Side-chain preferences of a minibinder for a hotdog fold thioesterase

An aspartate in a surface loop, offering a negative charge beside a hydrophobic isoleucine, was the most distinctive residue of the site examined on the hotdog fold thioesterase of Enteractinococcus helveticum. The binder was a 64-residue minibinder that presented two helices to this surface. All structures and binding outcomes described here were computed, and none was measured.

Target sequence: MSHALGVSDTTRTTSPTDVRRGNFGPNDHPAWGHDRASEWLGVTITEYAPGYAKGHMPVREDMLNGFNIAHGGMVFALADSIFAWTCNSPDGDGSTITVAQGADINFVSSPQLGTILTATGHLRASTGRSGLYDITVIDDQGNLVAEFRGRSRTIPNPNR

Starting binder: SMSPEHRARRKENMETLLSLWKEKYDKLEAAGAKGISEEKRKARLASYKDIIDQLEEDLERLFG

This is the structural model for those sequences.
Amino acid sequence: MSHALGVSDTTRTTSPTDVRRGNFGPNDHPAWGHDRASEWLGVTITEYAPGYAKGHMPVREDMLNGFNIAHGGMVFALADSIFAWTCNSPDGDGSTITVAQGADINFVSSPQLGTILTATGHLRASTGRSGLYDITVIDDQGNLVAEFRGRSRTIPNPNR
Amino acid sequence: SMSPEHRARRKENMETLLSLWKEKYDKLEAAGAKGISEEKRKARLASYKDIIDQLEEDLERLFG
Repeated sequence: MSHALGVSDTTRTTSPTDVRRGNFGPNDHPAWGHDRASEWLGVTITEYAPGYAKGHMPVREDMLNGFNIAHGGMVFALADSIFAWTCNSPDGDGSTITVAQGADINFVSSPQLGTILTATGHLRASTGRSGLYDITVIDDQGNLVAEFRGRSRTIPNPNR
Repeated sequence: SMSPEHRARRKENMETLLSLWKEKYDKLEAAGAKGISEEKRKARLASYKDIIDQLEEDLERLFG
């Protein structure tokens, strides 16, 4: 009886078992020394796996533009920080690093002071040493704030 | 191992996030959100609580 149901793998370790979860600081990544920009932003990385990362950033008063909403550059910086973690798994052997070759962002909504932004990055495609990544930014209510697309290149680690 | 400066900043950032998530939880719990179904309200409260619980657990583990 249960044998057929057991085959469905509905028992179901369907959650990603390789995802590391916690609250990691931007300087916990072994590939770089001090990411002072991400530290200043107040980014906390909460999940990562190869080709995947998620993190949070609060919108602070010193991030507001002249209309009293989050400066688009701050939203971009959050997405770029998560892009770097998405491209560079902390669990890698460190023989290569993956760097940005280009990025674009489309802003959808205007986050206000005290909003907590969540950025989630995914590898979309890779060919050779080039990669294409999507980072989606949402607010604490789940509304879309921005879509970021990054293009990457993998090179030998100059510190190896 | 983390420098004392980096350790302090990490703790401060996590405490700031925790405070903000608690404020959002309390606001939503007390007043309810206009224009949102009760099912969506309960799902958001559960999500916020999971985030809060994880932050409290990690703060204790890392800095307790």

In the starting model, the binder's first helix ran from target H34 and D28, past P58 and I116, to the aspartate, D140. The second helix met target N23, D140 and Q141. Each step made one replacement in the parent sequence, the best design up to that point, and was compared with it.

1. W21->F, in the binder's first helix, was computed to be unfavorable. The tryptophan had rested against target I116 and D140, whereas the variant could not be placed on the target with confidence. Phenylalanine is also aromatic, but its smaller ring may have covered too little of this surface.

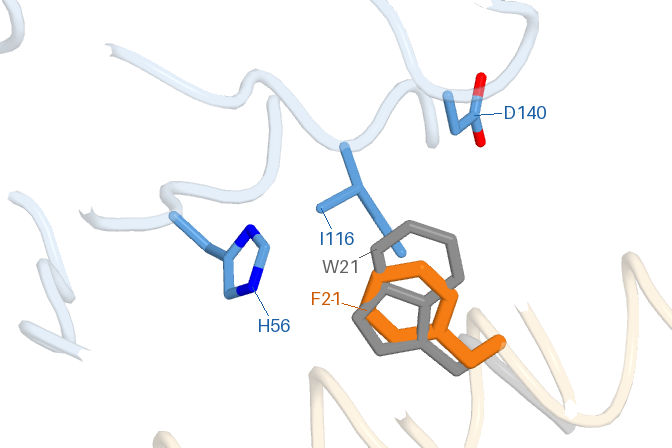
W21->F beside target H56, I116 and D140, with the old side chain in gray, the new one in orange and target residues in blue. Dashes in these pictures mark polar contacts in a single prediction; some don't hold up in repeat predictions, and the text doesn't count them.

2. L17->M, one turn earlier in the same helix, was predicted to be tolerated, with little change. Methionine kept the leucine's packing against target H56 and P58 and also reached I116. One flexible nonpolar side chain could apparently stand in for another, but without a clear gain the parent sequence kept leucine.

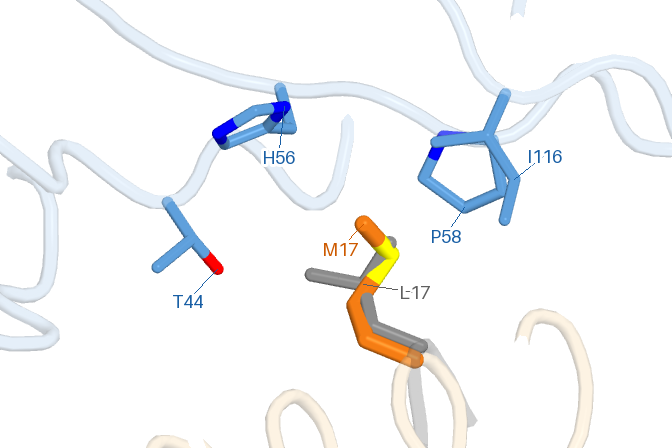
L17->M with target T44, H56, P58 and I116.

3. L17->R was predicted to destabilize the complex severely. No reliable binding arrangement emerged to succeed the leucine's packing on target H56 and P58. A long, charged side chain was probably difficult to accommodate on this largely nonpolar patch.

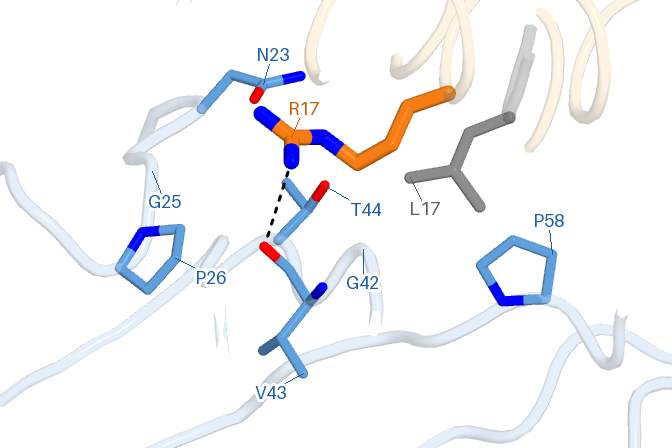
L17->R among target N23, G25, P26, G42, V43, T44 and P58.

4. W21->K scored far below the parent sequence and left the binder's placement uncertain. Lysine might in principle have paired with target D140, but it offered no broad face to lay against I116. Taken with the phenylalanine result, this suggested a need for the large indole ring.

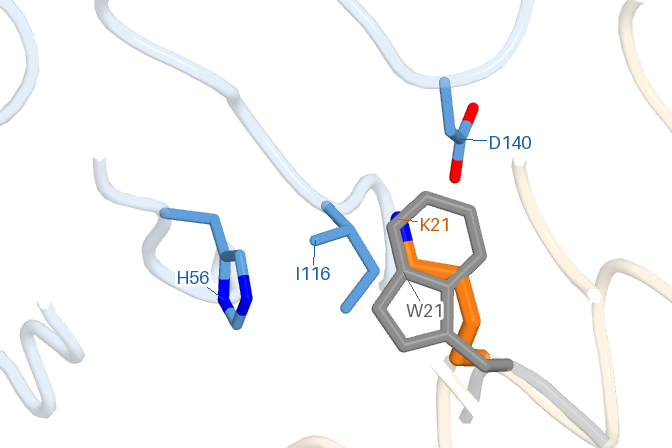
W21->K near target H56, I116 and D140.

5. With K24->N, the modelled interface deteriorated sharply. This first-helix lysine had formed a salt bridge with target D140, hydrogen-bonded to the backbone of G114 and lain along I116. Asparagine is shorter and neutral, and presumably could not fill these roles, although the variant's position was too uncertain to show which loss mattered.

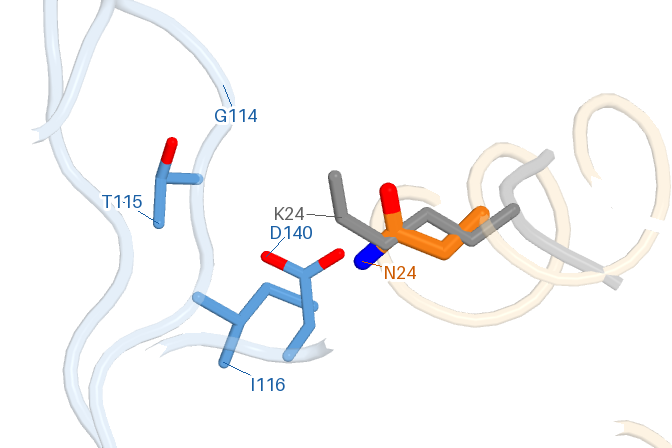
K24->N, with the variant laid onto the earlier design's pose, beside target G114, T115, I116 and D140.

6. H6->N, near the start of the first helix, left the modelled interface about as good as before. The histidine had packed against and hydrogen-bonded to target H34, while asparagine only grazed N27, H34 and E39. The histidine's contacts therefore seemed dispensable, though the parent sequence was retained.

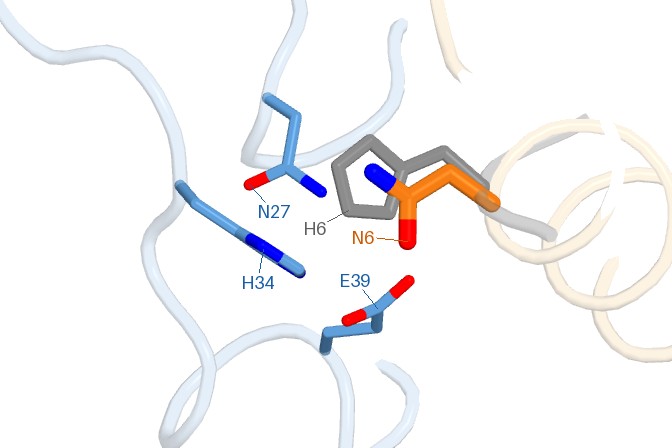
H6->N with target N27, H34 and E39.

7. R10->K was predicted to stabilize the complex and was carried forward. Lysine preserved this first-helix position's salt bridge with target D28, but gave up the arginine's packing on F24 and G25 and its hydrogen bond to the N23 backbone. The positive charge appeared sufficient, although these contacts did not explain the improvement.

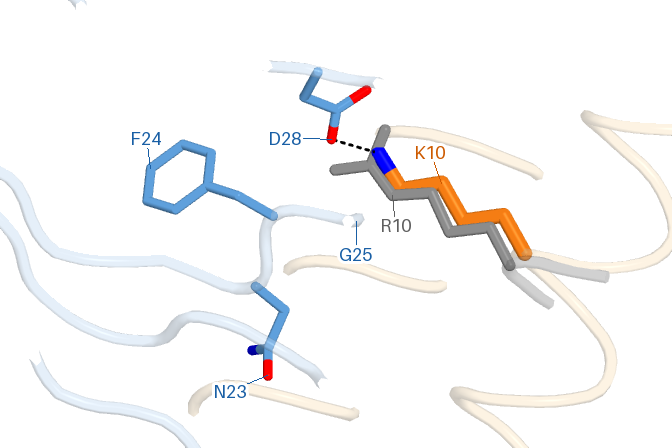
R10->K beside target N23, F24, G25 and D28.

8. I51->D, in the second helix, scored above the parent sequence and was adopted. Both side chains made only glancing contact with target H56. Elsewhere, binder K10 gained a hydrogen bond to the backbone of target N23, so the benefit may have come indirectly, from a small adjustment in how the helices sat.

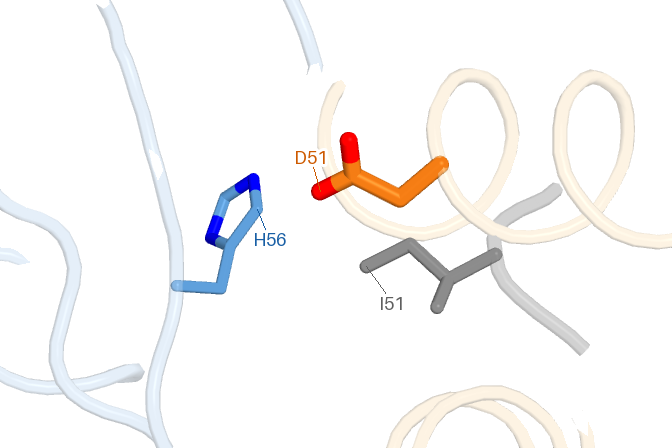
I51->D near target H56.

9. L17->Y was predicted to be highly damaging. In the parent sequence, leucine now packed against target T44, P58 and I116. Tyrosine lay against T44, H56 and P58 and hydrogen-bonded to the backbone of G42, H56 and M57, but lost I116. The new bonds may not have repaid the cost of fitting a bulky ring and polar hydroxyl where leucine and methionine had both served.

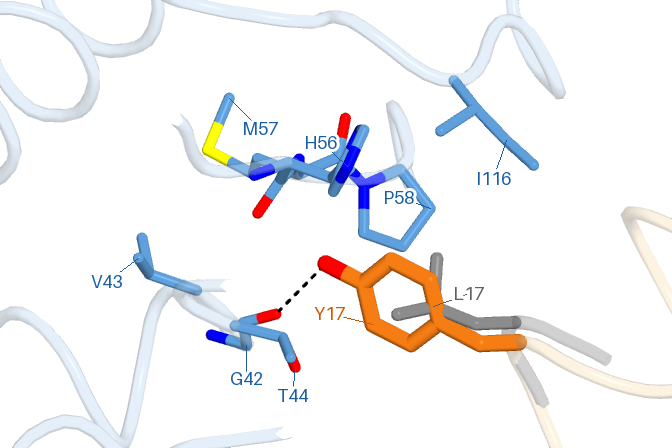
L17->Y among target G42, V43, T44, H56, M57, P58 and I116.

10. The replacement Q54->D, in the second helix, was computed to be unfavorable. Glutamine had rested on target G22, whereas the shorter aspartate merely brushed N23, and binder W21 lost its packing against target H56. A small, charged side chain probably covered this target loop poorly.

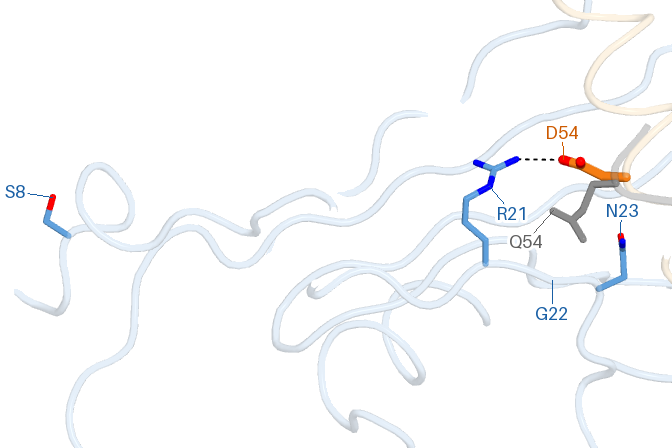
Q54->D with target S8, R21, G22 and N23.

11. With Q54->W the modelled interface improved, and the variant became the parent sequence. Tryptophan extended the packing from target G22 to R21, and a backbone hydrogen bond formed with N23. Binder D50 also gained a salt bridge with target R21. A flat indole is well suited to lying against glycine and arginine, so broader coverage of the loop was a plausible reason for the gain.

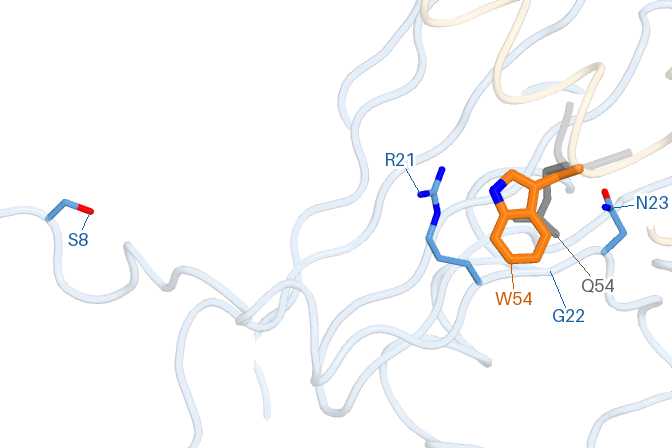
Q54->W with target S8, R21, G22 and N23.

12. R44->Q, in the second helix, scored below the parent sequence. Like arginine, glutamine packed on target Q141 and hydrogen-bonded to its backbone, and binder D51 even gained a salt bridge with target R21. The contacts thus did not account for the decline, though the loss of a positive charge near target D140 may have contributed.

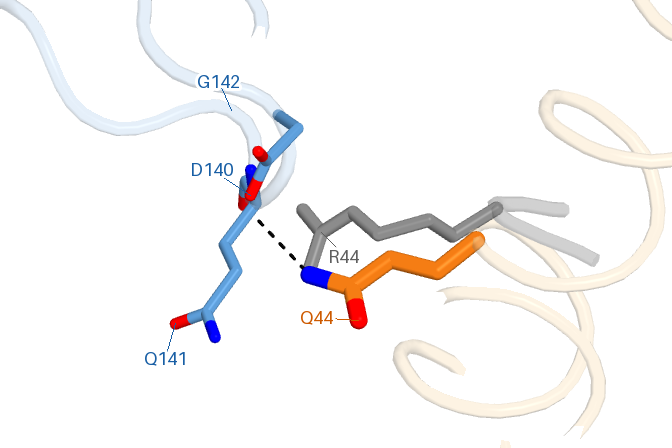
R44->Q beside target D140, Q141 and G142.

13. D51->H was predicted to destabilize the complex greatly. Histidine, like aspartate, scarcely reached target H56, but binder L17 lost its packing on target H56 and I116, and binder W21 also parted from H56. Position 51 again seemed to act indirectly, with the ring perhaps disturbing the seating of the first helix.

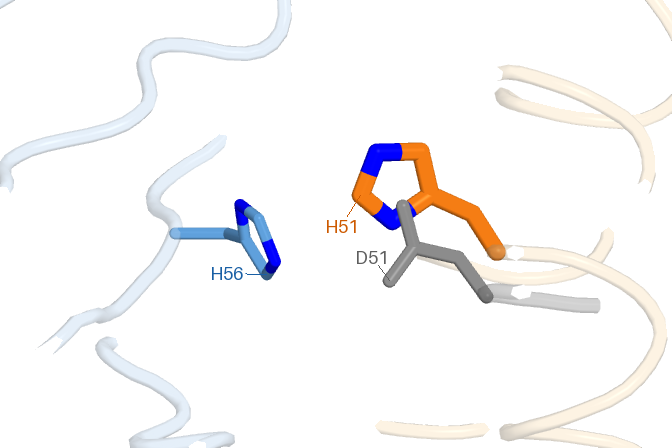
D51->H near target H56.

14. M2->K, in the binder's N-terminal loop, was computed to be essentially neutral and was not kept. Methionine had skimmed target D28, and lysine skimmed N27 without forming a salt bridge. The position probably lay too far out on the rim to matter.

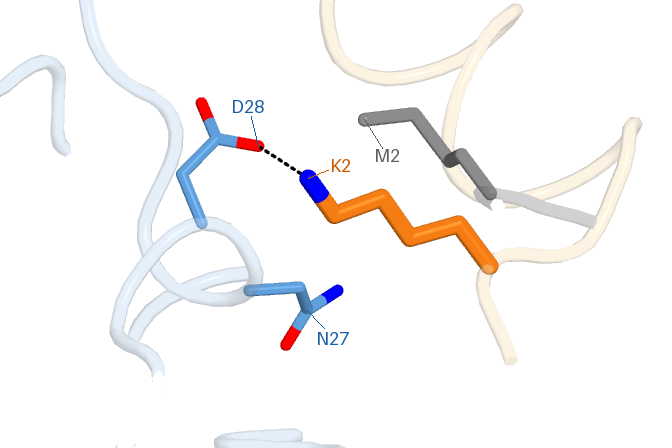
M2->K with target N27 and D28.

15. Y48->L, in the second helix, was predicted to be damaging. Tyrosine had packed on target D140 and hydrogen-bonded to its backbone, while leucine, shorter and without a hydroxyl, held no consistent contact. Binder K10 and M14 lost their contacts with target N23, and binder L17 left target H56. Despite a new salt bridge between binder D51 and target R21, the interface appeared to have loosened well beyond the replaced residue.

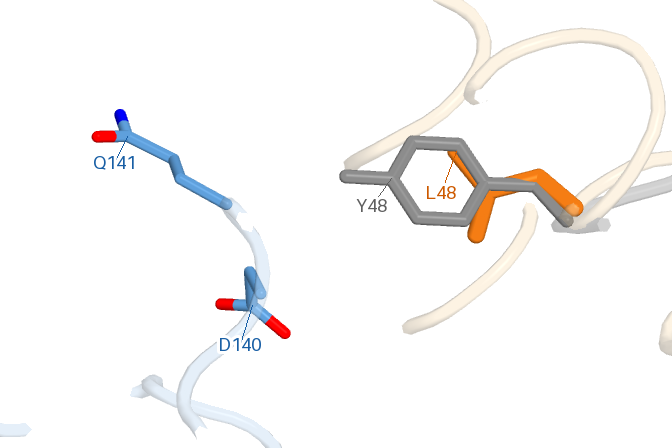
Y48->L beside target D140 and Q141.

16. K24->N, repeated in the current parent sequence, again scored far below it. Asparagine hydrogen-bonded to target D140, but the salt bridge, the bond to the G114 backbone and the packing on T115, I116 and D140 all disappeared. Binder K10 and M14 also lost their contacts with target N23. Binder R44 exchanged its bond to the backbone of target Q141 for one to the side chain, and binder D51 paired with target R21. These adjustments apparently could not make up for lysine's reach and charge.

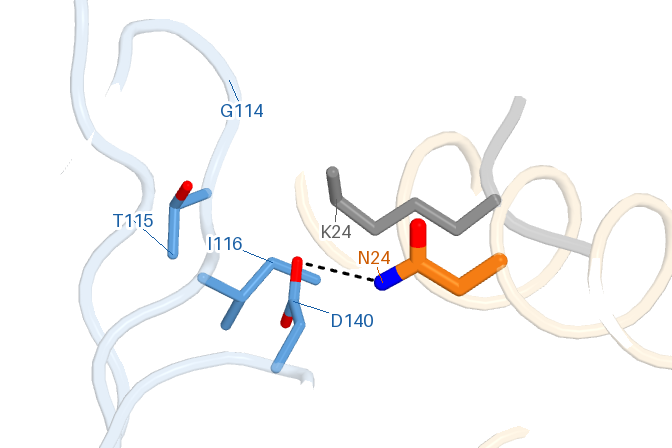
K24->N with target G114, T115, I116 and D140.

The best design was the one obtained in step 11, carrying R10->K + I51->D + Q54->W. It scored far above the starting binder, and its interface was predicted with confidence.

Final binder: SMSPEHRARKKENMETLLSLWKEKYDKLEAAGAKGISEEKRKARLASYKDDIDWLEEDLERLFG

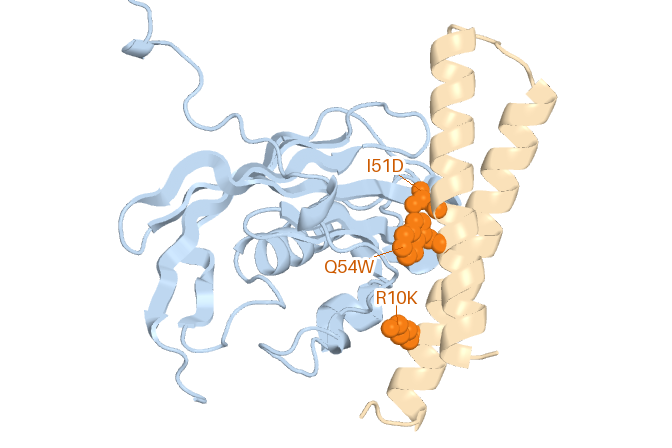
The whole final complex, with the target in pale blue, the binder in pale orange and side chains that differ from the start as orange spheres.

The predictions favored a binder anchored on the patch formed by target H56, P58, I116 and D140. This called for a medium-sized nonpolar side chain at binder position 17, either leucine or methionine, a tryptophan at 21, and a long, positively charged lysine at 24. In the second helix, tyrosine was preferred at 48 against target D140, and arginine at 44 against Q141. Further along the site, the models favored lysine at binder position 10 opposite target D28, a broad aromatic ring at 54 over target R21 and G22, and aspartate at 51, probably for indirect reasons. Binder positions 2 and 6 accepted the replacements tried.

The predictions argued against arginine or tyrosine at binder position 17, smaller side chains at 21, 24, 44 and 48, histidine at 51 and aspartate at 54. New hydrogen bonds or salt bridges did not rescue variants that had lost part of the central packing.